Substitutions in a minibinder against a putative secreted protein from Mycolicibacterium

Target sequence, possibly a single domain of the protein: MIARISAALGSATLAASLAGMSAAPASADDEVAVNGVYTAVSDGQWSATNERFELRPSLISTWTISSHCQNYLDCTGRVESDHGWQADLTYRGGDWWVEHTVPDWLTCPDGTKAPGKQGFRFWADRARPGVLMGWDKTVGPSGACGINRPVVIEMPLTLTPVG

Starting minibinder, 90 residues: MKISAEEILEILKENGIKNVDVNSSEDILESLDSDSVFTKEEKKLFDKVEKILKKNGVDFDKTKMKVRIDQGGKTYLFRIKDNKLKGMVF

Predicted starting complex, target first:
Amino acid sequence: MIARISAALGSATLAASLAGMSAAPASADDEVAVNGVYTAVSDGQWSATNERFELRPSLISTWTISSHCQNYLDCTGRVESDHGWQADLTYRGGDWWVEHTVPDWLTCPDGTKAPGKQGFRFWADRARPGVLMGWDKTVGPSGACGINRPVVIEMPLTLTPVG
Amino acid sequence: MKISAEEILEILKENGIKNVDVNSSEDILESLDSDSVFTKEEKKLFDKVEKILKKNGVDFDKTKMKVRIDQGGKTYLFRIKDNKLKGMVF
């Protein structure tokens, strides 16, 4: 990558050296990209509902994560959960973001249900290499259960590599 | 009284309370369920923490000897473990 290759024969040398341009993109990809299988724990022992501390059961799932970074600002990826959802993973502002809709997330006192937008935001845990930490935040629709504001449930998130 | 979110940790430290350390995420977020039994000394430590936060006008929630503070766009989590205050900031 120190030099450009303009070989007319299209030996994959050009594409390989373009991908191999030596310095920052490879370093950024190595530091930022998240790949592998993780145990995802949403910690209900620290849960808040509408910013009020409220204990809930913890949620445990297994995520398969793949990602790729062209540079510090150009990362994409995907999460597949053993709870049956998958979604695109993006990197923004130093954090990874993924969201999906949870059908029948909120159950009202009268038994009716409403969906939730579940968003995860996470980053590397500086204290534990390979571990990611962040937030599991789910937002219900305003008006659900007769309440003219969203129900918001927020739990700390930990992603621990499997194996 | 107005305290920035960043100052909460310093106030606790200046009053001799456990600060956030490099293993705090493990002590805070590793737990599943913890119906802990606390010693008399640990209960006194928690009472001191609560008194300091209240005296300094910090708005906090507590349950089961745990403290959660949502202030200044940050969340502070504190608990008693092994006769120390363990903490974490998001």

The site combined target strands bearing Trp123, Met133, Trp135, Glu154 and Pro156 with a loop region bearing Gln45, Trp46, Arg52, Phe53 and Leu55. The starting binder met it with three strands and nearby loops. All structures and binding effects were computational predictions, with no experimental measurements. Each step was compared with the parent, meaning the best design up to that point.

Step 1. Phenylalanine in place of binder Arg68 was predicted to diminish binding greatly. From the second strand, the arginine had formed a salt bridge with target Glu154, hydrogen-bonded to the Trp46 backbone and packed against Phe53 and Trp135. The variant had no reliable binding pose. A phenyl ring can pack against aromatics but offers neither charge nor hydrogen-bond donors, which probably explained the loss.

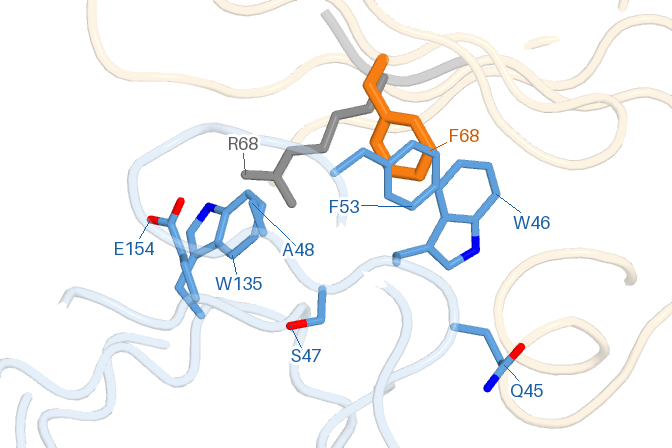
Phenylalanine in place of Arg68, overlaid on the parent's pose near target Trp46, Phe53 and Glu154, with the old side chain gray, the new one orange and target residues blue. Only one of the repeated predictions is pictured each time, with dashes for its possible hydrogen bonds; some don't hold up in repeat predictions, and the text doesn't count them.

Step 2. With arginine in place of binder Leu77, the modelled interaction became much weaker. This third-strand leucine had rested on target Trp46, and no dependable placement emerged without it. A long, charged side chain was probably costly to bury at this nonpolar contact.

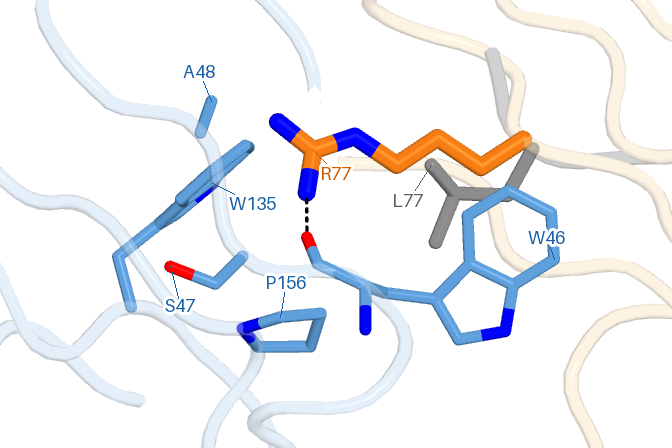
Arginine in place of Leu77, with target Trp46, Trp135 and Pro156.

Step 3. Tyrosine in place of binder Lys64, together with arginine in place of Lys66, was expected to reduce affinity. Loop residue Lys64 had touched target Leu55, while Lys66, on the second strand, had hydrogen-bonded to the Gln45 backbone and lain against Trp46 and Phe53. The variant's pose was uncertain. Both replacements were bulkier and may have fitted poorly, but their effects could not be separated.

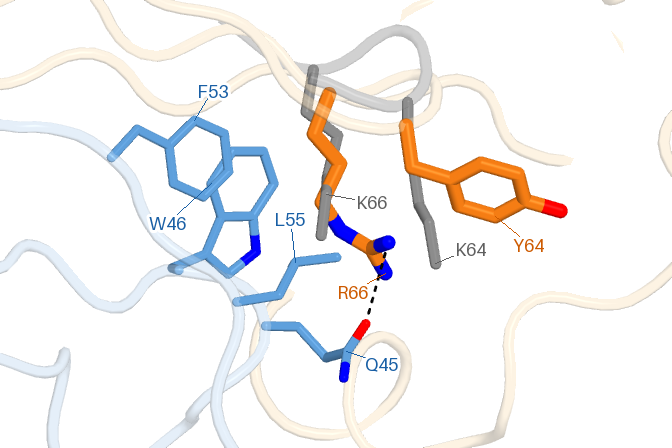
Tyrosine in place of Lys64 and arginine in place of Lys66, with target Gln45, Trp46, Phe53 and Leu55.

Step 4. Lysine in place of binder Leu29 lowered predicted affinity. The leucine had reached from a loop to target Pro156, whereas the variant could not be positioned with confidence. Proline's ring offers a nonpolar surface and nothing to compensate a charge, so it plausibly favored leucine.

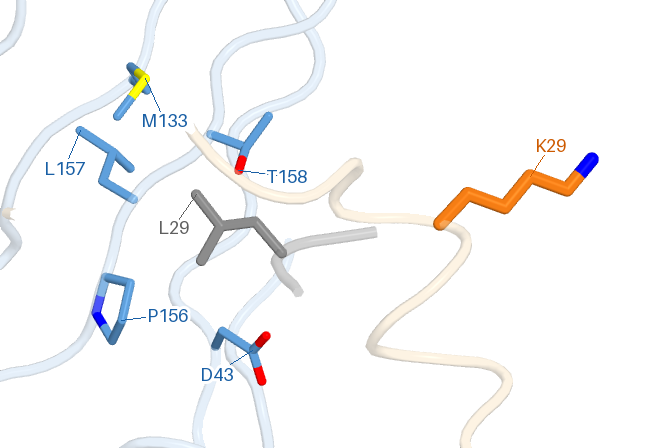
Lysine in place of Leu29, overlaid on the parent's pose near target Asp43, Met133 and Pro156.

Step 5. For tyrosine in place of binder Leu77, predicted affinity was far lower. No trustworthy pose replaced the one in which leucine had met target Trp46. Tyrosine carried no charge, so either its larger ring or its polar hydroxyl could have been responsible.

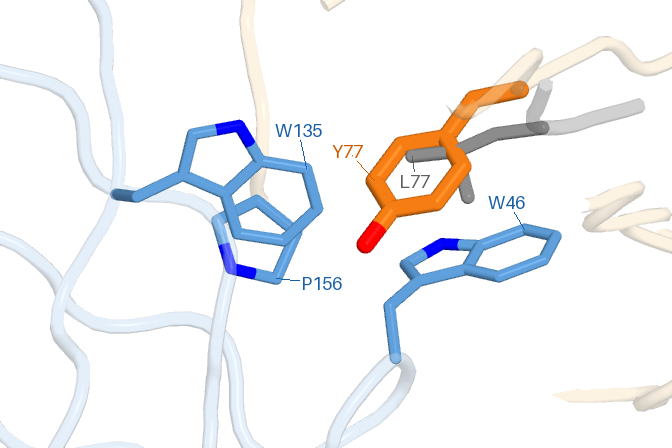
Tyrosine in place of Leu77, with target Trp46, Trp135 and Pro156.

Step 6. Arginine in place of binder Leu77, combined with tyrosine in place of Phe90, weakened the modelled interaction. Leu77 had contacted target Trp46, and Phe90, ending the fourth strand, had covered target Trp123, Met133, Gly134, Trp135 and Pro156. The decline was smaller than with Arg77 alone, hinting that Tyr90 offset some of it, although neither variant had a pose reliable enough to show how.

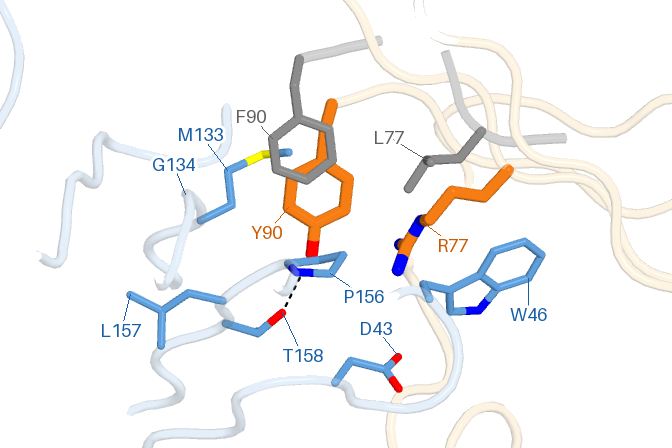
Arginine in place of Leu77 and tyrosine in place of Phe90, with target Trp46, Met133, Gly134 and Pro156.

Step 7. Arginine in place of binder Asp61 and lysine in place of Leu77 were together expected to reduce affinity sharply. The loop aspartate had made a salt bridge with target Arg52, packed on Phe53 and hydrogen-bonded to its backbone. The variant's binding mode was unresolved. Arg61 might have repelled target Arg52, and Lys77 again brought charge to the contact with target Trp46, so either could have been at fault.

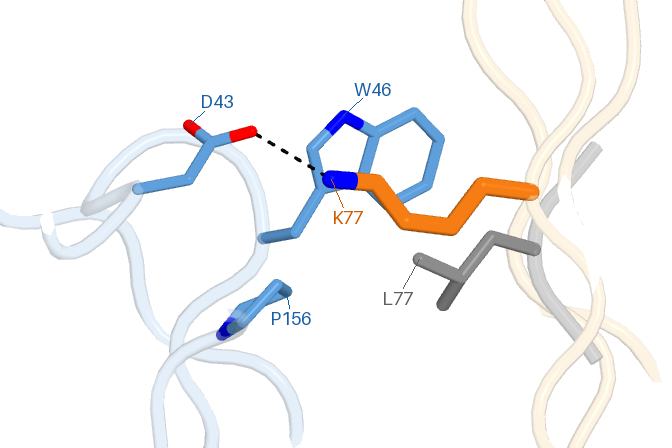
Lysine in place of Leu77, with target Asp43, Trp46 and Pro156.

Step 8. Serine in place of binder Arg68 left the modelled interaction far weaker, with no credible pose. Serine can hydrogen-bond, but it is uncharged and was probably too short to reach the arginine's target partners, Glu154 and the Trp46 backbone. With step 1, this suggested that neither bulk nor polarity alone sufficed.

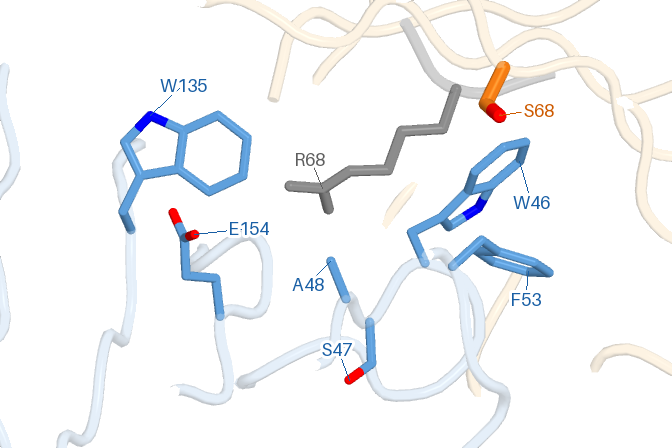
Serine in place of Arg68, with target Trp46, Phe53, Trp135 and Glu154.

Step 9. Phenylalanine in place of binder Leu77 was predicted to boost binding, and this variant became the parent. Leucine had touched only target Trp46, whereas the ring also reached Trp135 and Pro156, apparently filling the nonpolar space among them. Since a ring evidently fitted, tyrosine's difficulty in step 5 most likely came from its hydroxyl.

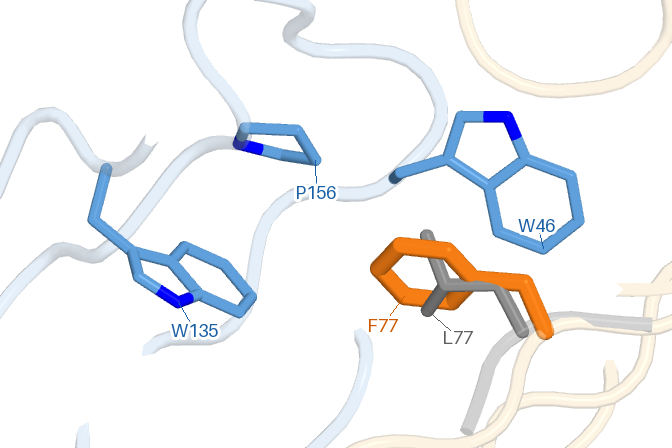
Phenylalanine in place of Leu77, with target Trp46, Trp135 and Pro156.

Step 10. Aspartate in place of binder Phe90 brought a large fall in predicted affinity. The phenylalanine had spread over the patch around target Met133 and Trp135, while the variant had no well-defined pose. A short, charged side chain would cover little of this largely nonpolar surface and would be costly to strip of water.

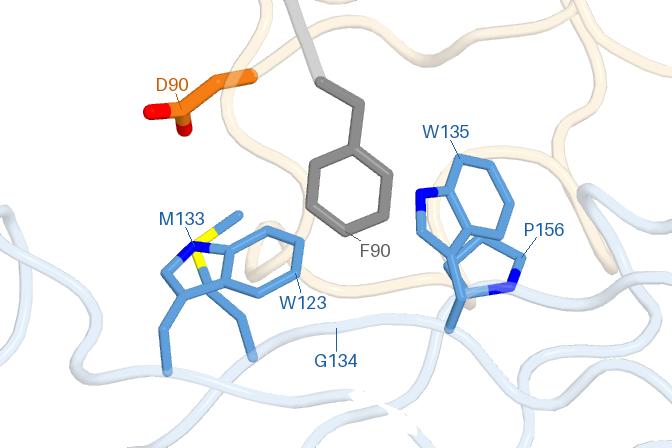
Aspartate in place of Phe90, overlaid on the parent's pose near target Trp123, Met133, Trp135 and Pro156.

Step 11. Threonine in place of binder Asp61 was predicted to diminish binding substantially. No secure pose was found. Threonine could not reproduce the salt bridge to target Arg52 and may also have missed the hydrogen bond to the Phe53 backbone, suggesting that this parent relied on the carboxylate.

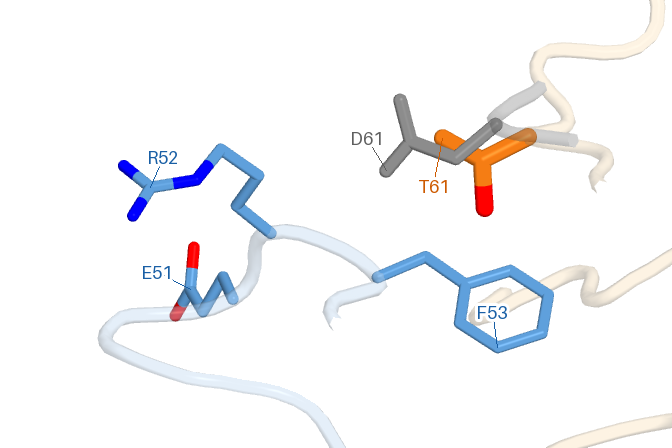
Threonine in place of Asp61, with target Glu51, Arg52 and Phe53.

Step 12. With aspartate in place of binder Glu26 and glutamate in place of Arg68, predicted affinity was much lower. Glu26, in a loop, had lain against target Arg128, and Arg68 had still paired with target Glu154. The new pose was unreliable. Setting an acid opposite Glu154 was the likelier cause, given steps 1 and 8, though shortening residue 26 was never tested alone.

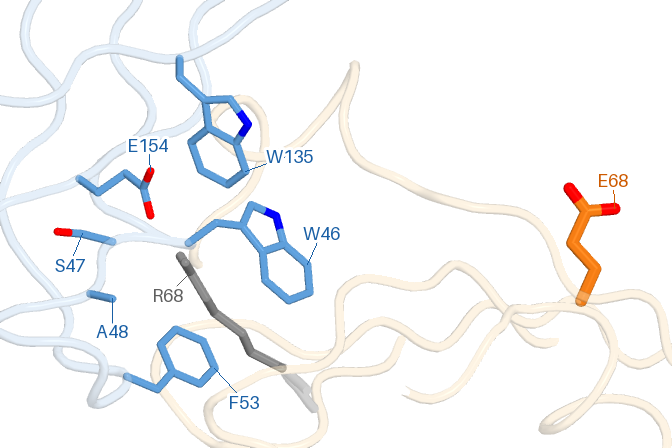
Glutamate in place of Arg68, overlaid on the parent's pose near target Trp46, Phe53 and Glu154.

Step 13. Glutamine in place of binder Phe90 strengthened the modelled interaction and was carried forward. It gave up contact with target Trp123 but still packed on Met133, Trp135 and Pro156, and it added a hydrogen bond to the Gly134 backbone. Longer than aspartate and neutral, it seemed able to combine packing with polar bonding. The pose also shifted. Binder Asp21 and Asn23 reached target Phe53, with Asp21 bonding to its backbone, while binder Ser25 and Ile28 lost their respective contacts with target Asp125 and Trp46. The gain may therefore have extended beyond position 90.

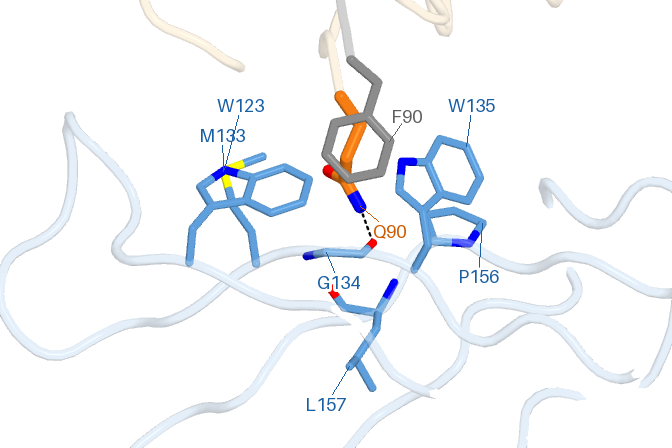
Glutamine in place of Phe90, with target Met133, Gly134, Trp135 and Pro156.

Step 14. Leucine in place of binder Asp21, together with histidine in place of Leu32, was expected to enhance affinity, and both were retained. On the first strand, Leu21 lacked the aspartate's hydrogen bond to the target Phe53 backbone but packed on Phe53 and Glu51, and binder Asn23 now bonded to that backbone. Loop residue Leu32 had only grazed target Asp43, whereas His32 rested on Val41. Binder Ile28 also gained packing on target Leu55 and a backbone hydrogen bond to Gln45. Broader packing plausibly helped, but neither substitution could be credited alone.

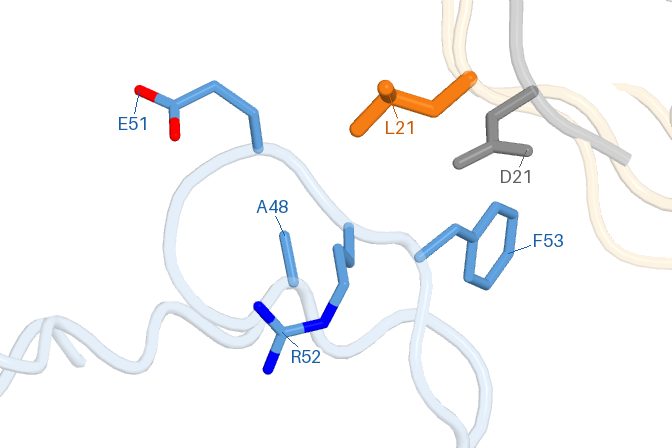
Leucine in place of Asp21, with target Glu51, Arg52 and Phe53.

Step 15. Proline in place of binder Thr75 and tyrosine in place of Phe77 made the modelled interaction much weaker. Both third-strand residues had touched target Trp135, with Phe77 also meeting Trp46 and Pro156, and the variant could not be placed reliably. Proline lacks a backbone hydrogen-bond donor and may have distorted the strand, while tyrosine reintroduced the hydroxyl suspected in step 5. Their shares of the loss were unknown.

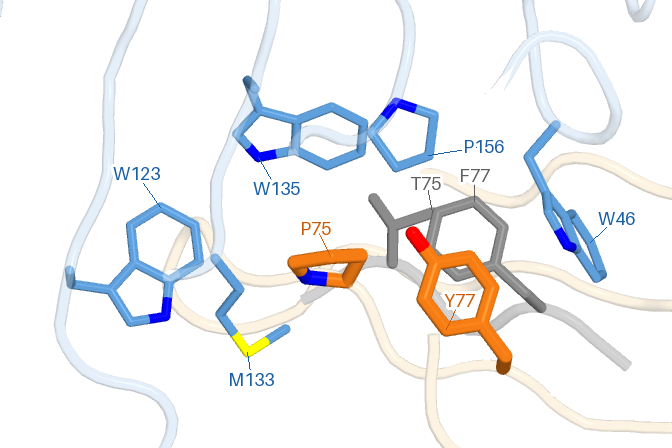
Proline in place of Thr75 and tyrosine in place of Phe77, with target Trp46, Trp135 and Pro156.

Step 16. Phenylalanine in place of binder Gln90 was expected to reduce affinity. The ring regained contact with target Trp123 and Pro156 but forfeited the hydrogen bond to the Gly134 backbone. Elsewhere, binder Asn23 lost target Phe53 and Leu21 lost target Glu51, although binder Asn19 picked up contacts along target Glu51 to Phe53. As in step 13, the hydrogen bond and the accompanying arrangement appeared to be worth more than wider nonpolar coverage.

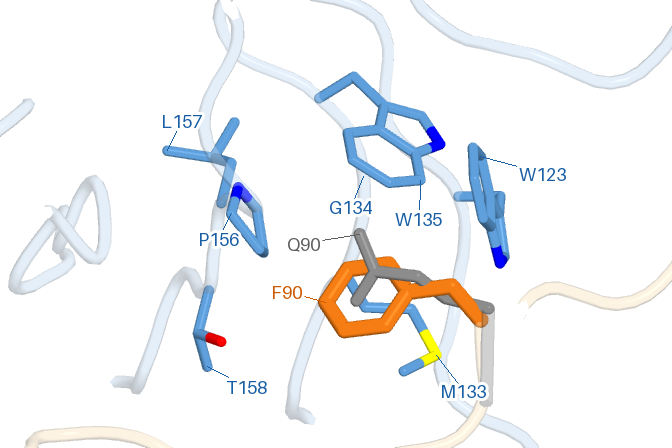
Phenylalanine in place of Gln90, with target Trp123, Met133, Gly134, Trp135 and Pro156.

The best design overall came from step 14 and differed from the start at Leu21, His32, Phe77 and Gln90. Its interface was modelled with confidence, and its predicted affinity was far higher than that of the starting binder.

Final sequence: MKISAEEILEILKENGIKNVLVNSSEDILESHDSDSVFTKEEKKLFDKVEKILKKNGVDFDKTKMKVRIDQGGKTYFFRIKDNKLKGMVQ

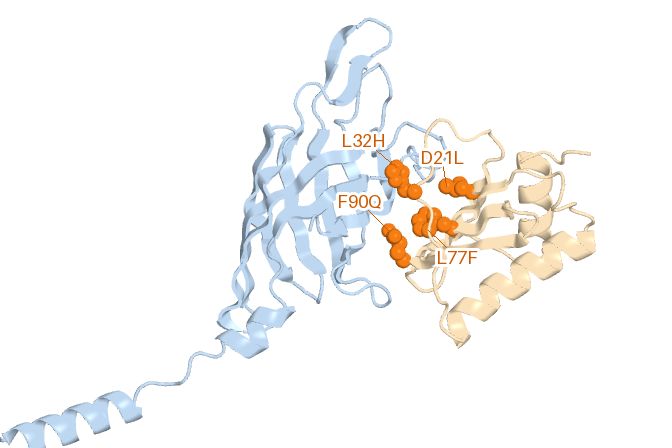
The final complex, with the target pale blue, the binder pale orange and side chains that differ from the start shown as orange spheres.

The predictions favored a binder that covered target Trp46, Phe53 and Trp135 while satisfying the polar groups beside them. Binder position 68 called for arginine, bridging target Glu154 and the Trp46 backbone. Position 77 did best with phenylalanine among target Trp46, Trp135 and Pro156, and position 90 with a neutral amide able to bond to the target Gly134 backbone. Binder Lys66 at target Gln45, Leu21 and Asn23 at target Phe53, and His32 at target Val41 extended the interface, though their individual contributions were not isolated. Binder Leu29 and Asp61 were favored in the earlier pose but were not among the final design's main contacts. The predictions argued against positive charge or a hydroxyl at position 77, an acid at 90, lysine at 29, and any of the tested replacements for Arg68.